# Designing a minibinder against a Legionella aromatic catabolism protein

The target is a Legionella protein annotated for the catabolism of aromatic compounds, and the chain shown may be just one domain of it.

Target sequence: MDFNSSDIKKYLLKKLEKKSPLIAFCQPKIDFITEKACQIRLPLNDHTKSHLGSMGFGALAVGADLTGGLLAWFHIQKMPNNYDFCFAAAQIKFLKKPSSEVIFCCRDGDLISASLKSLQPKEKINITINVIATIESTLFEKKAAVFDLNLSIKNRGKV

The binder is a helical miniprotein of 93 residues.

Starting design: SKKLSLKEAEKLFDEIAPRILKKAKEAGVSDDLYMDIALKLWFIKQGVKDGVVDPEFLEELEQVDSSNLESFLKSSKFSRRMQRIKEYFARRN

In silico complex, binder last:
């Protein structure tokens, strides 16, 4: 059993898409979820493009939200306590208009894990995690956007 | 009480986990329950890889069948096994 198997990623996406039609509309693919990082892709198509032909701001936000959220969810599943989380704020820098498939990567797994382990029951913490959106090219990857997401986490205890 | 090497335990679990998922499909469980089972099996495998799943738990998993699957997953014994693995990983630096 490997969590990064195509079967497990399909079932995870199906569950997320059922709960969020907006995620389903963007047609995401999960590349991997590990302790260190999560990477997903959004295609450039009629669902995700703006009327200007590049990937729309809203689709980029969906990609970033999904990527950071999946990494946080992954670490929470390993904890003995119950946790709630949401993104309380976001700061976004747009560097290039994406004219192709966009790859979203969050590498803050260790920060999330350390924060969960230090957080006492009934406490809240806010941490900043980064999601980097890149355009894949034949020669090298290029940044299209950088998301700083304020991840708000509450430890609900074991009950 | 049998001692298995980490590689032997991992190989045994890799035989057990697909069988449990097959038994879940045979039992006609919902997609949500199937996913929950798959995630739990994945988590148990992380414990197997780190040597924190004892042979008795592996024997219990071997006994899972379509008729006892849901009651096993709801049992306090299974819950206690899962909690012990979670506490190990929460303590690990």
């Amino acid at each position: 059993m490997d969590f990064n198997s195509s079967d497990i990623k399909k079932y995870l996406l199906k569950k997320l898409e059922k709960k969020s039609p907006l995620i389903a509309f963007c047609q995401p693919k999960i590349d991997f979820i590990t302790e260190k990082a999560c990477q997903i892709r959004l295609p450039l198509n009629d669902h995700t493009k703006s009327h200007l032909g590049s990937m729309g701001f809203g689709a980029l936000a969906v990609g970033a939200d999904l990527t950071g959220g999946l990494l946080a969810w992954f670490h929470i599943q390993k904890m003995p306590n119950n946790y709630d989380f949401c993104f309380a704020a976001a700061q976004i820098k747009f560097l290039k208009k994406p004219s192709s498939e966009v790859i979203f990567c969050c590498r803050d797994g260790d920060l999330i894990s350390a924060s969960l382990k230090s957080l006492q029951p009934k406490e809240k913490i806010n941490i900043t995690i980064n999601v980097i959106a890149t355009i894949e090219s034949t020669l090298f990857e290029k940044k299209a956007a950088v998301f700083d997401l304020n991840l708000s986490i509450k430890n609900r205890g074991k009950v | 009480s049998k001692k298995l090497s980490l590689k032997e335990a991992e190989k045994l679990f890799d035989e057990i986990a697909p069988r449990i998922l097959k038994k879940a499909k045979e039992a006609g469980v919902s997609d949500d329950l199937y996913m929950d089972i798959a995630l739990k099996l994945w988590f148990i495998k992380q414990g197997v890889k780190d040597g924190v799943v004892d042979p008795e738990f592996l024997e219990e998993l071997e006994q899972v069948d379509s008729s006892n699957l849901e009651s096993f997953l709801k049992s306090s014994k299974f819950s206690r096994r899962m909690q012990r693995i979670k506490e190990y990983f929460a303590r690990r630096n």

The site on the target includes the N-terminal M1 and F3, a helical surface bearing Y11, L12, W73, F74 and K78, and a patch around M79, P80, K117 and K158. Binder helix 2 covers the aromatic residues, helix 1 touches the target's N-terminus, and helix 5 and the tail lie near target P80.

All structures and binding effects here are model predictions, so experiments could tell a different story. Each step mutates the template, meaning the best design so far, and is compared with it.

## 1. Position 43

F43->Y in binder helix 2 is predicted to weaken binding. The phenylalanine rests against target K78, whereas the tyrosine variant cannot be placed reliably on the target. Tyrosine adds only a hydroxyl, so this spot may have little tolerance for a longer, more polar ring. The template keeps F43.

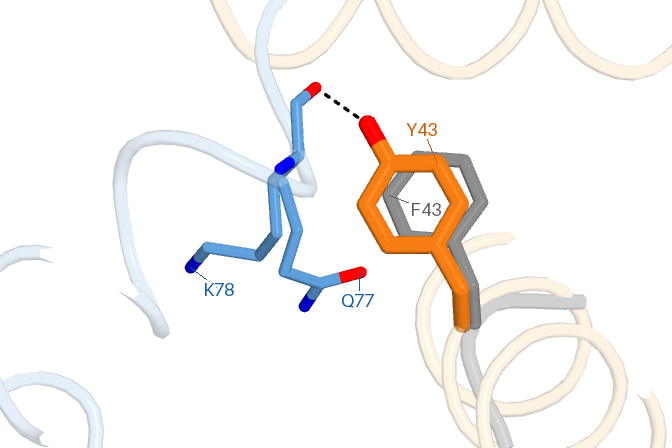
Binder F43->Y near target Q77 and K78, with the old side chain in gray, the new one in orange and target residues in blue. Throughout, dashed lines are the polar contacts of just the one model drawn; some don't hold up in repeat predictions, and the text doesn't count them.

## 2. Positions 41, 87 and 92

Together, L41->Q, E87->Q and R92->L are computed to be unfavorable. In the template, binder L41 in helix 2 touches target M1, E87 in helix 5 lies on target P80 and forms a salt bridge with target K158, and R92 in the tail makes a backbone hydrogen bond to target K117.

The variant has no dependable bound structure. Losing a nonpolar contact or an ion pair could be costly, but the mutations cannot be judged separately, and none is kept.

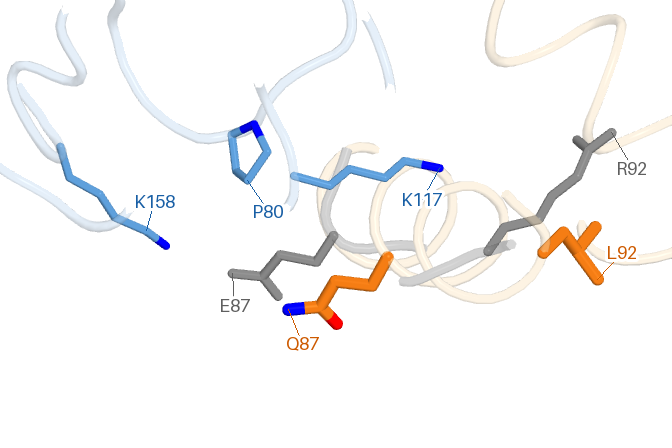
Binder R92->L and E87->Q with target P80, K117 and K158.

## 3. Position 86

K86->H in helix 5 scores below the template. Lysine's long carbon chain lies against target M79 and P80, and with histidine the binder's placement becomes uncertain. A shorter, stiffer side chain may be unable to follow that surface. K86 stays.

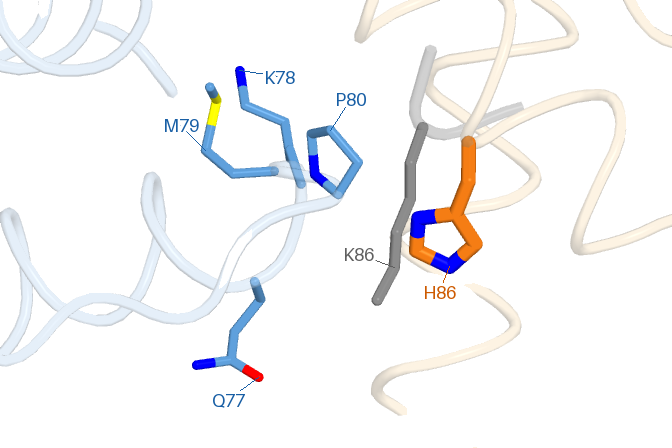
Binder K86->H beside target Q77, K78, M79 and P80.

## 4. Position 83

With Q83->I, also in helix 5, predicted binding is essentially unchanged. The glutamine touches target P80 and hydrogen-bonds to its backbone. Isoleucine makes no consistent contact, although binder K86 now reaches target K78. The hydrogen bond therefore seems dispensable, or its loss is offset. A tie does not replace the template, so Q83 remains.

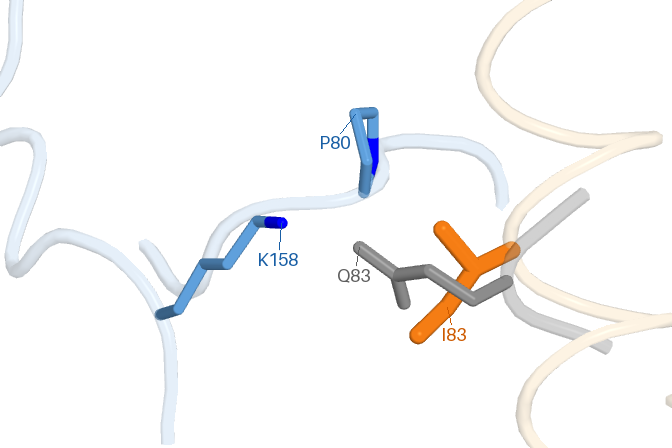
Binder Q83->I with target P80 and K158.

## 5. Position 35

M35->V in helix 2 is predicted to strengthen binding greatly. Methionine contacts target Y11 and L12, and valine keeps both while adding target K15 and W73. Its neighbors gain too: binder D31 meets target K14, binder D32 meets target K15, and binder Y34 hydrogen-bonds to target D7.

A smaller side chain can thus touch more of the target. The likely reason is that compact, branched valine lets this end of the helix settle more snugly. This variant becomes the template.

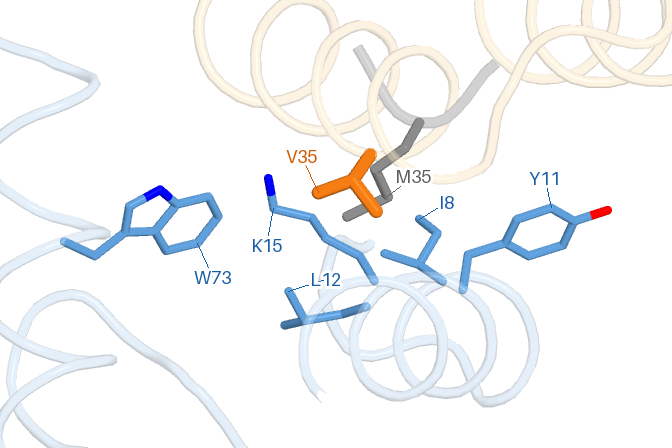
Binder M35->V among target I8, Y11, L12, K15 and W73.

## 6. Positions 22, 34 and 42

The combination of K22->A, Y34->F and W42->Y is predicted to improve binding. Position 22, in helix 1, has no lasting target contact before or after. In helix 2, F34 gives up the tyrosine's hydrogen bond to target D7, keeps target Y11 and adds target I8. Y42 retains target F3 and F74 but loses the tryptophan's contacts with target M1, E35 and K78. Binder F43 also picks up target Q77.

Slimmer rings may fit this largely nonpolar surface better, though no single mutation can be credited. All three enter the template.

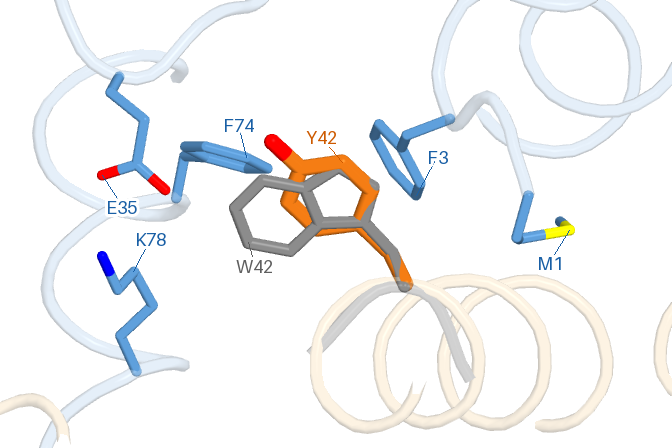
Binder W42->Y with target M1, F3, E35, F74 and K78.

## 7. Positions 32, 39 and 83

D32->N, L39->V and Q83->R leave predicted binding about where it was. N32 still touches target K15 but lacks the charge for aspartate's salt bridge. V39 keeps target F3, W73 and Q77 and lets go of target F74, which binder F43 now touches. R83 preserves the backbone hydrogen bond to target P80 while bringing a positive charge close to target K158. Binder L21, L41 and K45 all lose target M1.

The contacts suggest a cost that the outcome does not show. The template stays as it is.

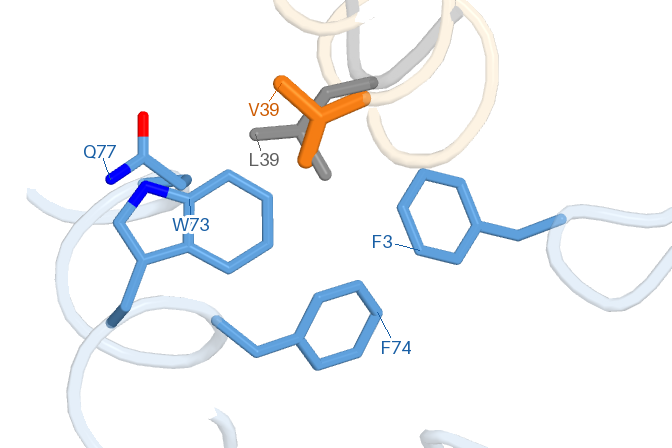
Binder L39->V with target F3, W73, F74 and Q77.

## 8. Positions 39, 42 and 43

Predicted binding is reduced by L39->A, Y42->V and F43->L, all in helix 2. Leucine 39 spans target F3, W73, F74 and Q77, but alanine reaches only F3. V42 loses target F74 and sits by target M1, D2 and F3, while L43 keeps target K78 and loses Q77. Elsewhere, binder A17, F34 and A38 lose target M1, I8 and F3, respectively.

Shrinking these neighbors together probably leaves the target's aromatic patch poorly covered. The mutations are discarded.

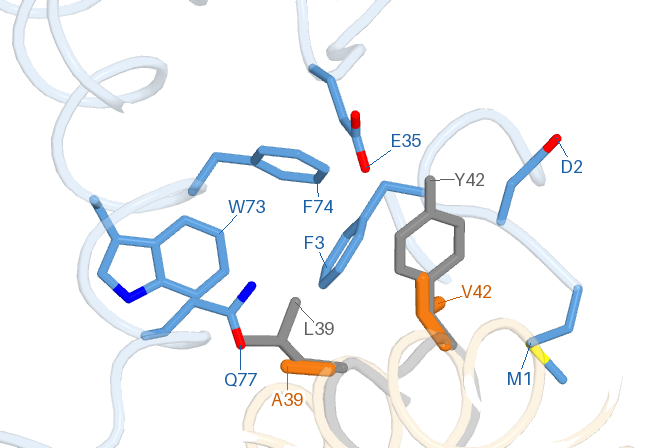
Binder Y42->V and L39->A with target M1, D2, F3, E35, W73, F74 and Q77.

## 9. Position 14

D14->L in helix 1 scores level with the template. Either side chain only grazes target M1. Binder K45 gains a hydrogen bond to the backbone of that methionine, while binder L41 loses touch with it. Position 14 seems too peripheral for added hydrophobicity to help, and D14 is retained.

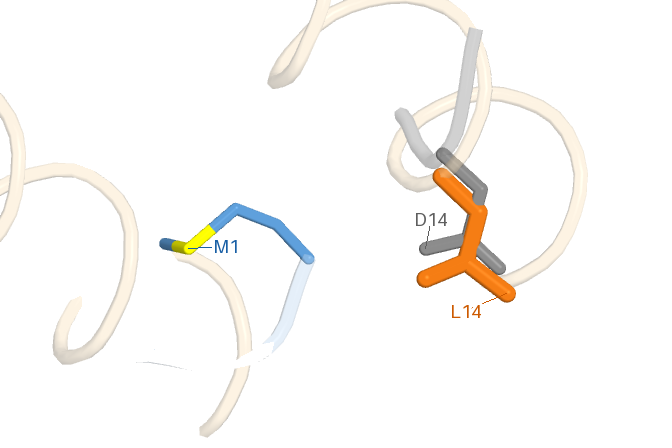
Binder D14->L near target M1.

## 10. Positions 17, 31 and 93

A17->S, D31->E and N93->L are computed to be roughly neutral. Position 17 in helix 1 touches target M1 either way. The longer E31 keeps target K14 and K15, adds target Y11 and K18, and moves its salt bridge from K14 to K18. At the binder's C-terminus, L93 loses a faint contact with target K117.

With several target lysines nearby, the acid may simply trade one partner for an equivalent one. Nothing is carried forward.

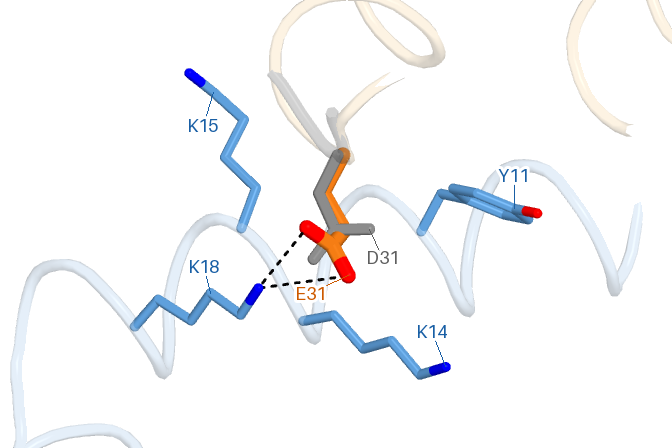
Binder D31->E with target Y11, K14, K15 and K18.

## 11. Position 21

For L21->I in helix 1, predicted binding is practically unchanged. Both isomers lie against target M1, although binder K25 slips off target Y11 in the variant. This contact apparently accepts either branching pattern. The template keeps leucine.

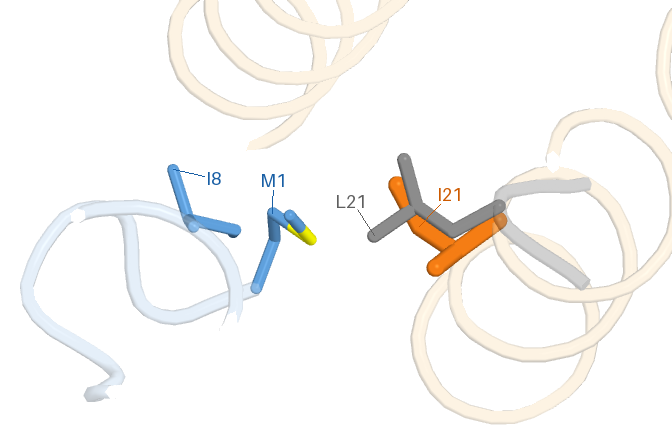
Binder L21->I with target M1 and I8.

## 12. Positions 34, 35 and 45

F34->I, V35->I and K45->Q, all in helix 2, score about the same as the template. I34 holds target Y11 but loses I8. I35 matches valine's contacts with target Y11, L12, K15 and W73, consistent with a preference for side chains branched at the beta carbon. Q45 stays on target M1 and adds a hydrogen bond to its backbone, and binder Y42 gains one to target E35.

Gains and losses may cancel here. The template is unaltered.

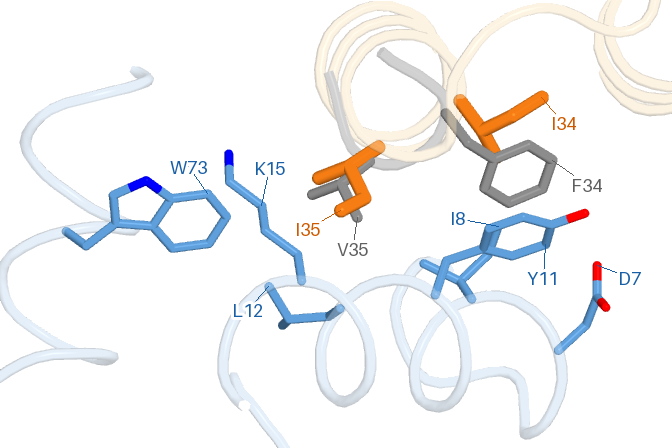
Binder V35->I and F34->I with target D7, I8, Y11, L12, K15 and W73.

## 13. Position 34

On its own, F34->L is predicted to impair binding. Leucine keeps target Y11 but not I8. In addition, binder V35 loses target K15 and W73, and binder D32 loses its salt bridge to target K15.

Isoleucine also lost target I8 in step 12 with no net penalty, though other mutations accompanied it. The more telling difference may be that leucine unsettles the packing at position 35. F34 stays.

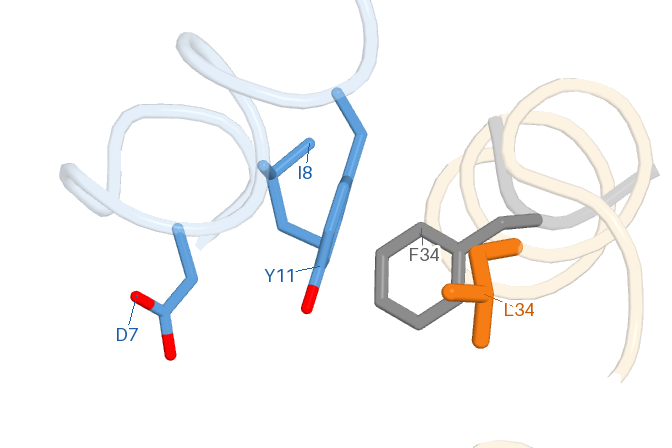
Binder F34->L with target D7, I8 and Y11.

## 14. Positions 31, 41 and 42

D31->E, L41->Q and Y42->N are computed to be strongly unfavorable. In the template, D31 touches target K14 and K15 and pairs with the charge of K14, L41 touches target M1, and Y42 lies on target F3 and F74. The variant yields no trustworthy binding geometry.

E31 was tolerated in step 10, so suspicion falls on the polar amides, which would face nonpolar target side chains. Q41 also appeared in step 2, but neither amide is tested alone. The set is dropped.

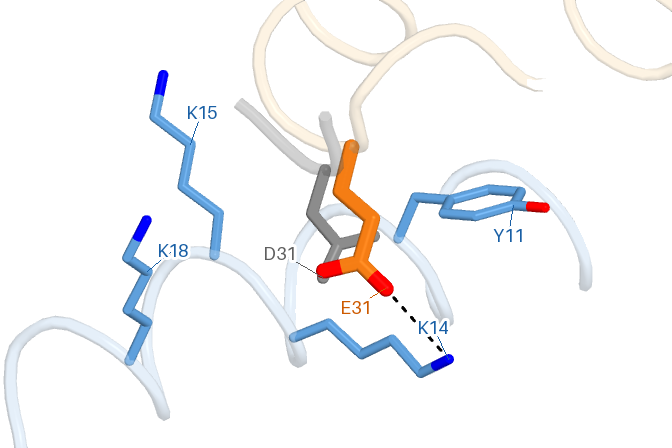
Binder D31->E with target Y11, K14, K15 and K18.

## 15. Position 43

With F43->M, predicted binding is improved. Methionine keeps target K78 and gives up the ring's contact with target Q77. Next door, binder Y42 gains contact with target K78 and a hydrogen bond to target E35.

A slender, flexible side chain may give Y42 room to settle, which would also fit the poor result with bulkier tyrosine in step 1. Leucine came only with other mutations, in step 8, so its own effect is unknown. M43 is adopted.

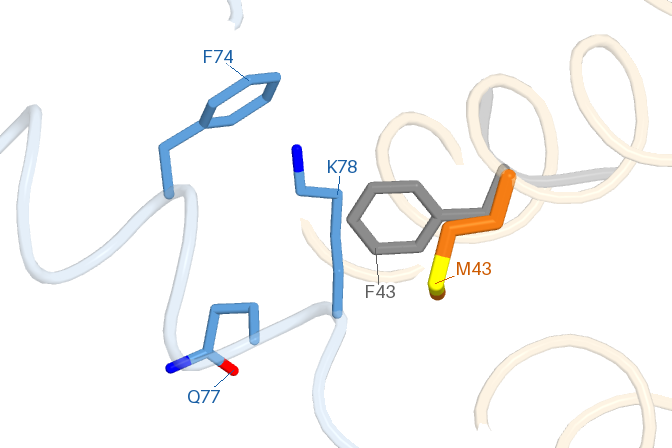
Binder F43->M with target F74, Q77 and K78.

## The best design

The design from step 15 is the best overall, carrying K22->A, Y34->F, M35->V, W42->Y and F43->M. It scores far above the starting design, and its interface is predicted with confidence.

Final design: SKKLSLKEAEKLFDEIAPRILAKAKEAGVSDDLFVDIALKLYMIKQGVKDGVVDPEFLEELEQVDSSNLESFLKSSKFSRRMQRIKEYFARRN

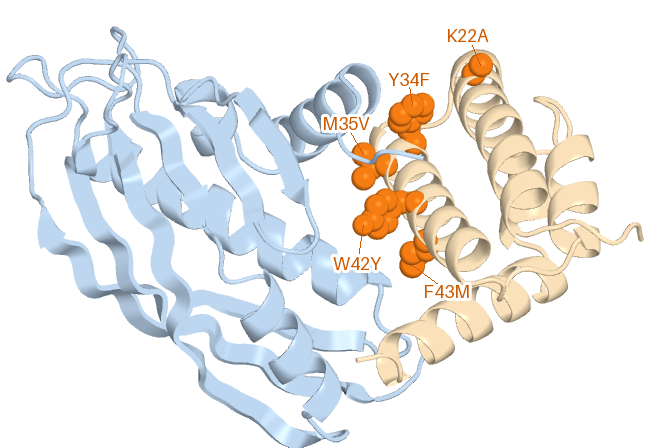
The whole final complex, with the target in pale blue, the binder in pale orange and side chains that differ from the start as orange spheres.

## What this target wants from a binder

The predictions favor a closely fitting, nonpolar face on binder helix 2. The clearest preference is at position 35, for a compact, beta-branched side chain against target Y11, L12, K15 and W73. Phenylalanine suits position 34, over target I8 and Y11, and leucine at 39 covers the aromatic patch of target F3, W73 and F74. Tyrosine at 42 combines aromatic packing with a hydrogen bond to target E35, alongside a flexible methionine at 43 against target K78.

Around this core, the favored design has acids at binder positions 31 and 32 facing target K14 and K15, and leucine at 41 on target M1. In helix 5, it keeps K86 along target M79 and P80, and E87 paired with target K158. Binder positions 14, 21 and 83 appear more forgiving.

The predictions argue against tyrosine at binder position 43, leucine at 34 and histidine at 86. They also disfavor shrinking 39, 42 and 43 together and, on evidence from combined mutations only, polar amides at 41 and 42. Fit seems to matter more than side-chain size or an extra hydrogen bond, so judge each mutation by what happens to its neighbors as well.